Student: A tyrosine on the target, RNA polymerase subunit sigma, lies against the second helix of a 63-residue minibinder.

The target sequence is: MEEKVEELIDIYKQQIYSLCYKLAKTKEDAEDIFQETWIKVFSSRHQLSCVENYKKWITTICVRAFYDFYRKKKRWKDRVLDLFYKEDGGEIDFADEVNISEEFIQKVEAEMIREVIQLLNEKYKTVLVLYYYEQYSYKEMSEILNIPIGTVKYRLNYAKKQMREHLEGFVYDGR

The starting binder is: SAEELKELKARVKEEKKQAMAEAREQGVSPEEFQRIKDQYNALILVIDIMIDAAEEREAAARQ

Predicted starting complex, target first:
């Protein structure tokens, strides 16, 4: 069983680290969530005989570690910040509907898009990353996140709309 | 148009498939492999956003 966990680490560590890096606000947070993920995988190693899809199982553990990590931080830091800011969801108000051009497509870089993804709320960020970067189906995402498929679809559509507003605001500013 | 963007998406997905296969054959580092994959996935996300926007404009034009 310990040998199986070591094998899973060797197979999946880069993919899981990349997932943590895309979800987390900082590199330091990504490293902590990554380490916690593997600690939880090891603690749950008795379930391995029942696991049909190791990547999905590890991803589920990783996403839960990500939510737990920021839930704890939000409890302390965000309460203080909420005293200074409105709690209406923090929607970024870009009034623009400037279309993203084909010229912009040629300039798309993964790190630029990752930075824009960081502007999203955790639940919308998670569905984008799982769908586009980890390429899970809606059904798989529903299982990973423990939410109905309809909620997965809604969150994905809303996340794309938020991304559009951020990207159009960037393009509109004379770029 | 939305249809042109869907065709672009299909071509980008095919290019991703070829680039990933070449990266495997060349034995690039796991980090470089993931970087290439992330670049294509970011591009596909942007194209999907553009498709949604184009479909909204085309639907509004029919009203």
């Amino acid at each position: 069983m310990e040998e199986k966990v070591e094998e899973l680490i060797d197979i999946y560590k880069q993919q899981i680290y990349s997932l943590c890096y895309k979800l987390a606000k900082t590199k330091e947070d990504a490293e902590d969530i990554f380490q916690e993920t593997w600690i939880k995988v090891f603690s749950s190693r008795h379930q391995l005989s029942c696991v049909e899809n190791y990547k999905k199982w590890i991803t589920t553990i990783c996403v839960r570690a990500f939510y737990d990590f920021y839930r704890k931080k939000k409890r302390w830091k965000d309460r203080v910040l909420d005293l200074f800011y409105k709690e209406d969801g923090g929607e970024i108000d870009f009034a623009d509907e400037v279309n993203i051009s084909e010229e912009f497509i040629q300039k798309v870089e993964a790190e630029m898009i990752r930075e824009v993804i960081q502007l999203l709320n955790e639940k919308y960020k998670t569905v984008l990353v799982l769908y586009y970067y980890e390429q899970y189906s809606y059904k798989e995402m529903s299982e990973i996140l423990n939410i109905p498929i309809g909620t997965v679809k809604y969150r994905l559509n809303y996340a794309k709309k938020q991304m559009r507003e951020h990207l159009e605001g960037f393009v509109y500013d004379g770029r | 148009s939305a249809e042109e963007l869907k065709e672009l998406k299909a071509r980008v997905k095919e290019e991703k498939k070829q680039a990933m296969a070449e990266a495997r054959e060349q034995g690039v580092s796991p980090e470089e492999f993931q970087r290439i994959k992330d670049q294509y996935n970011a591009l596909i996300l942007v194209i999907d956003i553009m498709i949604d926007a184009a479909e909204e404009r085309e639907a509004a034009a029919r009203q």

How do they meet?

Tutor: Every structure and binding effect here is computed rather than measured. That tyrosine is target Tyr132, contacted by binder Asn41, Ile44, Leu45 and Asp48. Binder Val46 and Met50 rest on a hydrophobic patch that includes target Phe104, Ile105 and Val108. Binder Asp38, Asp52 and Glu56 form salt bridges with target Lys22, Lys160 and Arg164, respectively.

Student: What does Met50Ala + Arg57Gln do to the binder?

Tutor: It is predicted to be tolerated, without displacing the starting design. Alanine keeps contact with target Ile100 but no longer reaches Ser101 or Ile105. New contacts may compensate: binder Gln57 hydrogen-bonds to target Asn99, and binder Ile47 settles against target Ile105.

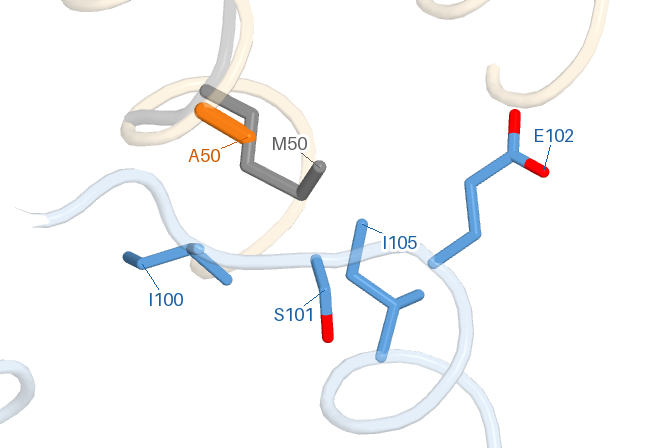
Binder Met50Ala is shown with target Ile100, Ser101 and Ile105, with the old side chain gray, the new one orange and target residues blue. In every panel, a dashed line is a polar contact in that particular model; the text follows the consensus of the predictions, so the two can differ.

Student: And Val46Thr + Arg57Lys?

Tutor: The predicted effect is neutral. Threonine has valine's branched shape and stays against target Phe104 and Val108, though it loses Ile113. Binder Arg57 only grazes target Asn99, so little is given up when lysine finds no lasting partner.

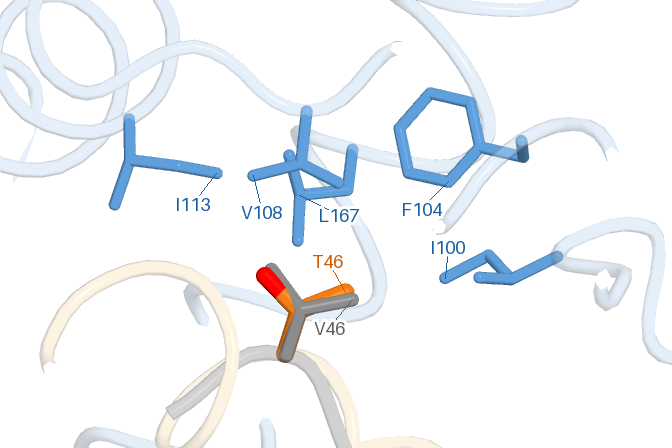
Binder Val46Thr is shown with target Phe104, Val108 and Ile113.

Student: What about Ser1Gly + Ala42Ser + Asp48Tyr?

Tutor: This mutant is predicted to stabilize the complex and becomes the running best. Binder Ser42 retains alanine's packing against target Ala110 and Ile113 and adds a hydrogen bond to Tyr133. Binder Tyr48 still touches target Tyr132 but loses aspartate's hydrogen bond, while position 1 stays out of contact. The serine hydroxyl is a plausible cause, though it is not isolated.

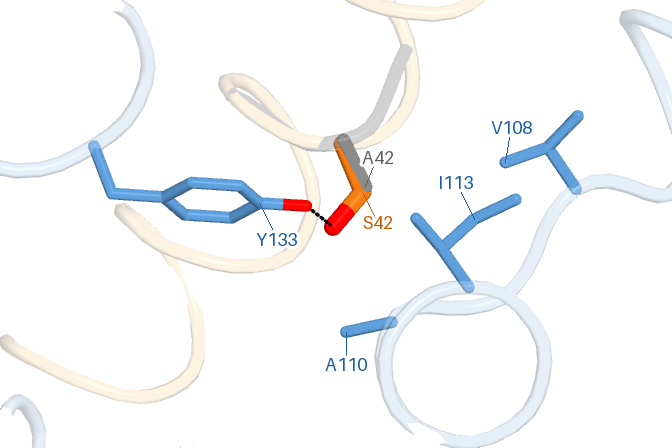
Binder Ala42Ser appears beside target Ala110, Ile113 and Tyr133.

Student: How does Ser42Thr + Asp52Arg + Glu56Met compare?

Tutor: It gives a large predicted loss. The binder cannot be placed reliably, so its new contacts are unknown. The substitutions remove the acids paired with target Lys160 and Arg164 and put a positive charge near those basic residues, which probably hurts.

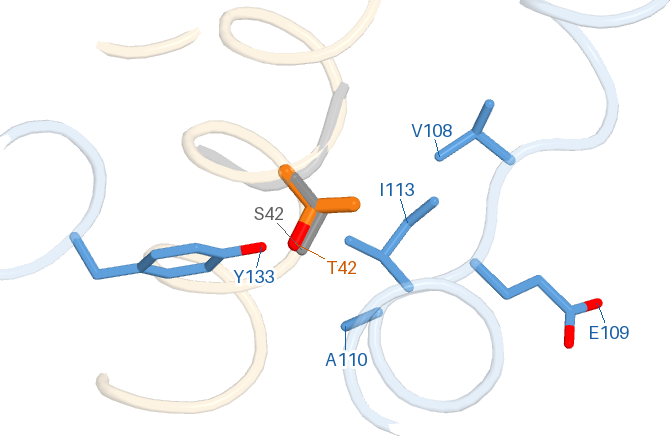
Binder Ser42Thr is laid onto the earlier design's pose, near target Ala110, Ile113 and Tyr133.

Student: What happens with Glu7Arg + Leu43Lys?

Tutor: The predicted effect is positive, and both substitutions join the running best. Binder Lys43 lies against target Ile105 and Val108 just as leucine does, presumably using its hydrocarbon stem. Position 7, in the first helix, has no steady partner either way, but neighboring Leu8 now meets target Glu102, and binder Leu45 reaches target Tyr133. Which substitution matters is unclear.

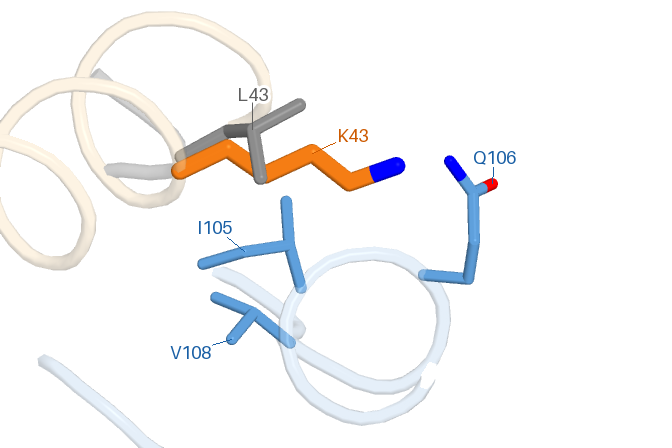
Binder Leu43Lys is drawn with target Ile105, Gln106 and Val108.

Student: And Lys16Glu + Lys43Leu + Val46Met?

Tutor: That is predicted to destabilize the complex strongly. Binder Met46 keeps target Phe104 but trades Ile105, Val108 and Ile113 for Ile100 and Leu167, suggesting that a long side chain fits this patch poorly. Binder Leu43 also loses target Val108, and position 16 reverses charge while still only brushing target Gln135. The blame may be shared.

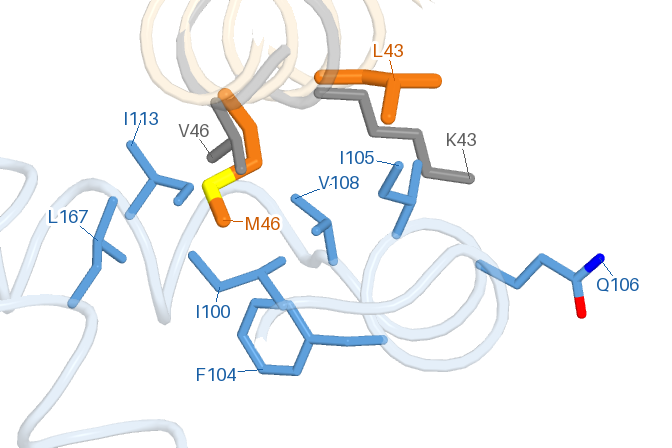
Binder Val46Met + Lys43Leu is shown with target Phe104, Ile105, Val108 and Leu167.

Student: What does Lys37Gln + Tyr48Asp do?

Tutor: It brings a predicted gain and becomes the running best. The restored Asp48 hydrogen-bonds to target Tyr132 again, binder Asn41 regains its bond to that tyrosine's backbone, and binder Ile44 leans on the same residue. Binder Gln37 has no persistent contact, and Leu45 loses target Leu128 and Tyr133. Recovering the polar contacts around the tyrosine may outweigh those losses.

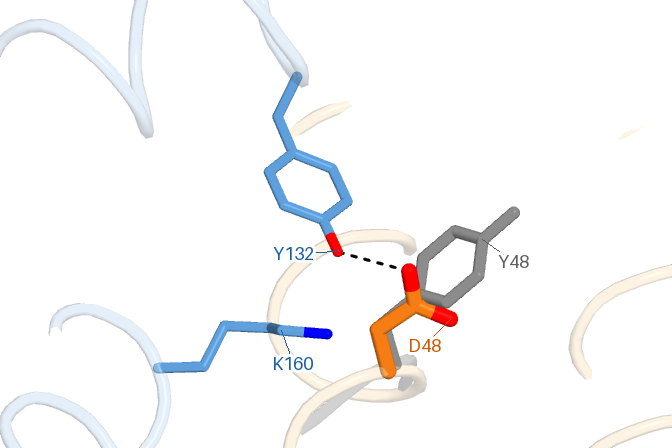
Binder Tyr48Asp appears with target Tyr132 and Lys160.

Student: How about Lys43Arg + Arg57Met?

Tutor: Predicted binding is about unchanged. Arginine, another long, positive side chain, covers target Ile105 and Val108 as lysine does. Binder position 57 remains without a steady contact.

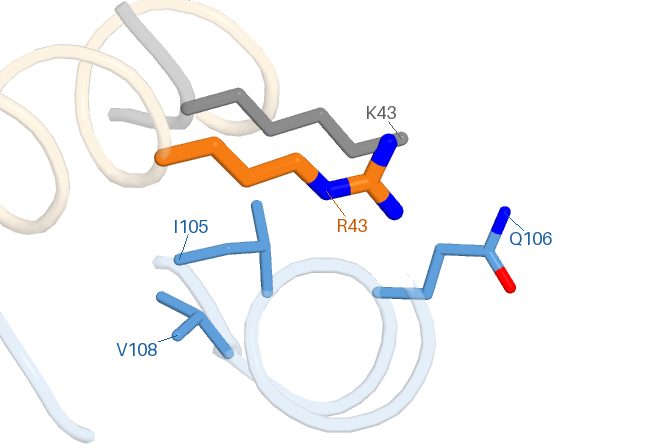
Binder Lys43Arg is shown beside target Ile105, Gln106 and Val108.

Student: And Glu31Asp + Gln39Lys?

Tutor: The pair is predicted to be tolerated, with no gain. Binder Asp31 hydrogen-bonds to target Gln14, where glutamate simply rests against it. Binder Lys39 gives up glutamine's hydrogen bonds to the backbone of target Val108 and Ala110, so those bonds appear dispensable or compensated here.

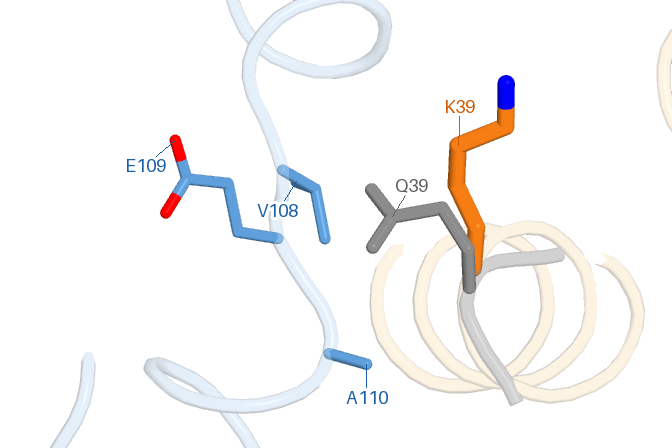
Binder Gln39Lys is drawn with target Val108, Glu109 and Ala110.

Student: What about Gln39Tyr + Asp48Met?

Tutor: The predicted effect is negative. Binder Tyr39 loses the same backbone bonds, while Met48 touches target Tyr132 without a hydrogen bond, and binder Ile44 slips off that tyrosine. Other mutants lose the bonds at either position without a net penalty, so losing them together may be the problem, or the new side chains may fit poorly.

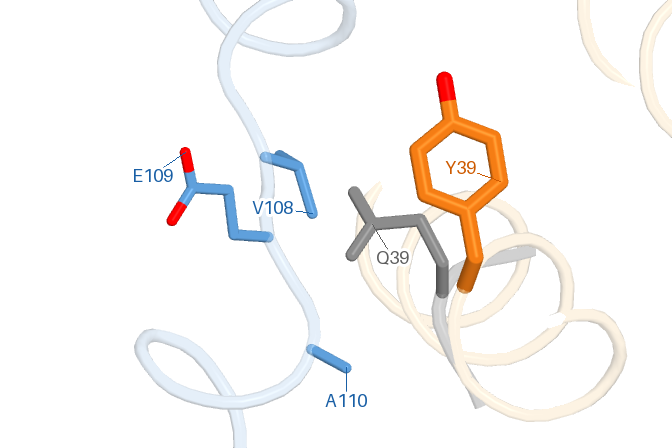
Binder Gln39Tyr appears near target Val108, Glu109 and Ala110.

Student: How does Arg11His + Glu31Ser fare?

Tutor: There is no clear predicted gain or loss. Histidine drops the salt bridge between binder Arg11 and target Glu102, and serine scarcely reaches target Gln14. These contacts seem to contribute little.

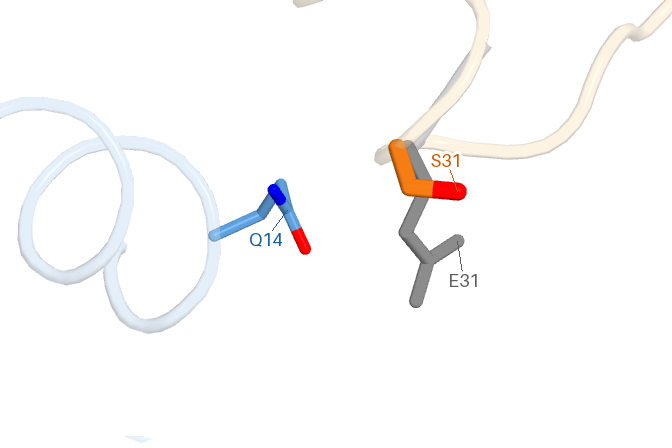
Binder Glu31Ser is shown with target Gln14.

Student: And Gln34Glu + Ser42Thr + Val46Leu?

Tutor: This mutant is predicted to be neutral. Binder Glu34 largely withdraws from target Ser18. Binder Leu46 loses target Phe104 but holds Ile105, Val108 and Ile113, the contacts methionine gives up. Binder Thr42 preserves the hydrogen bond to target Tyr133, which suggests that the earlier loss with Ser42Thr + Asp52Arg + Glu56Met comes from replacing the acids.

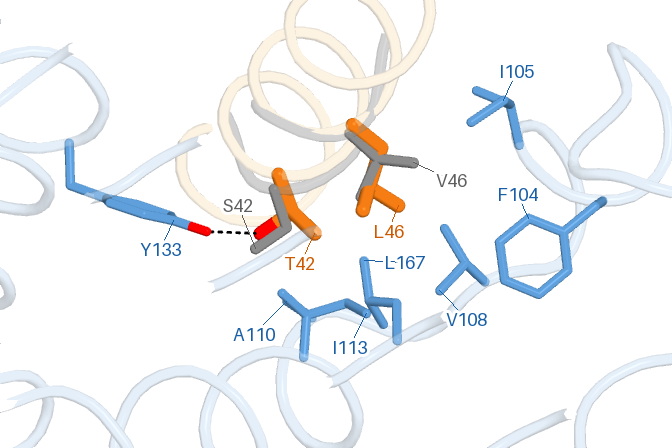
Binder Val46Leu + Ser42Thr is drawn with target Phe104, Val108, Ile113 and Tyr133.

Student: What happens with Glu31Val + Leu45Lys?

Tutor: It is predicted to be severely damaging, and no dependable bound arrangement emerges. In the running best, binder Leu45 sits against target Tyr132 in largely hydrophobic surroundings, where burying a charge would be costly. Since position 31 accepts other substitutions, lysine is the likelier cause.

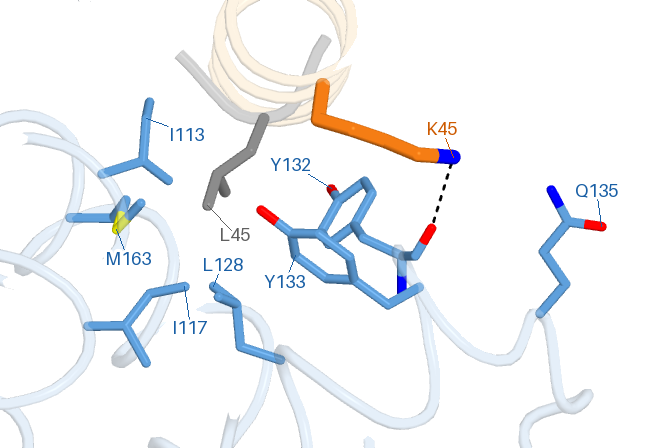
Binder Leu45Lys is shown among target Ile113, Ile117, Leu128 and Tyr132.

Student: What about Lys13Leu + Ile47Leu?

Tutor: The prediction hardly moves. Binder Leu47 keeps isoleucine's hydrophobic contact with target Ile105, and position 13 has no lasting target contact with either side chain.

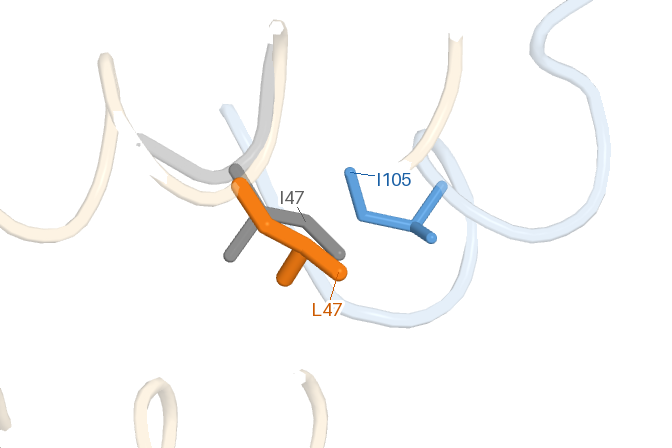
Binder Ile47Leu appears beside target Ile105.

Student: And Leu8Val + Gln39Arg?

Tutor: It is predicted to be tolerated, leaving the running best in place. Binder Val8 still meets target Glu102. Binder Arg39 only skims target Ala110, again suggesting that glutamine's backbone bonds are not essential.

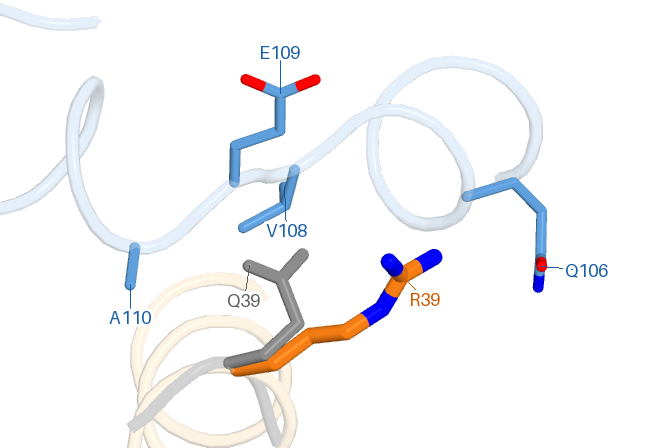
Binder Gln39Arg is drawn with target Val108, Glu109 and Ala110.

Student: What does Leu45Asn + Asp48Gly do?

Tutor: The predicted effect is strongly negative. The binder's placement is too uncertain to give new contacts, but both original residues touch target Tyr132. Asparagine puts a polar group in leucine's place, while glycine removes a hydrogen-bonding side chain and may loosen the helix. Either could contribute.

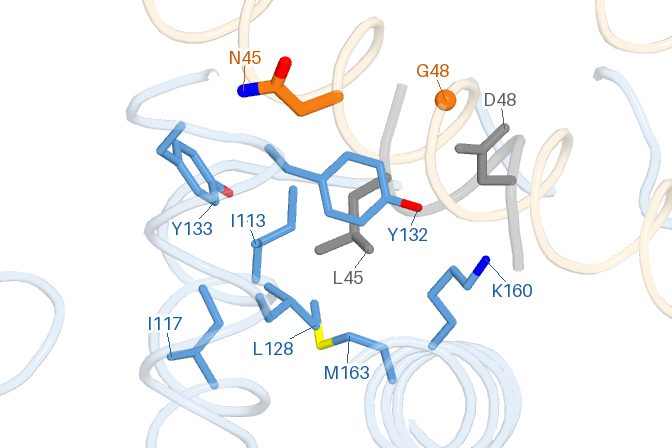
Binder Leu45Asn + Asp48Gly is shown with target Leu128, Tyr132, Tyr133 and Lys160.

Student: Which design is best overall?

Tutor: The one carrying Ser1Gly + Glu7Arg + Lys37Gln + Ala42Ser + Leu43Lys, with Asp48 restored. It shows a large predicted gain over the start, and its interface is modelled with confidence.

Its sequence is: GAEELKRLKARVKEEKKQAMAEAREQGVSPEEFQRIQDQYNSKILVIDIMIDAAEEREAAARQ

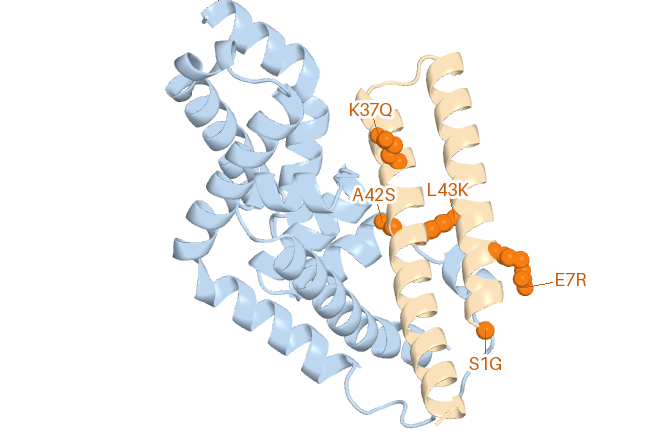
The whole final complex is shown with the target pale blue, the binder pale orange and side chains that differ from the start as orange spheres.

Student: So what does this target want from a binder?

Tutor: The predictions favor a helix that combines hydrophobic packing with hydrogen bonds to the target's tyrosines, though each position's role is inferred from combined substitutions. On the binder, that means leucine at 45 and aspartate at 48 against target Tyr132, and serine or threonine at 42 for target Tyr133. The patch around target Ile105 and Val108 suits valine, threonine or leucine at binder position 46, and lysine or arginine at 43. Acids at binder positions 52 and 56 complement target Lys160 and Arg164.

The predictions argue against a charged or polar residue at binder position 45, methionine at 46, replacing the acids at 52 and 56 together, and giving up the hydrogen bonds at 39 and 48 at once.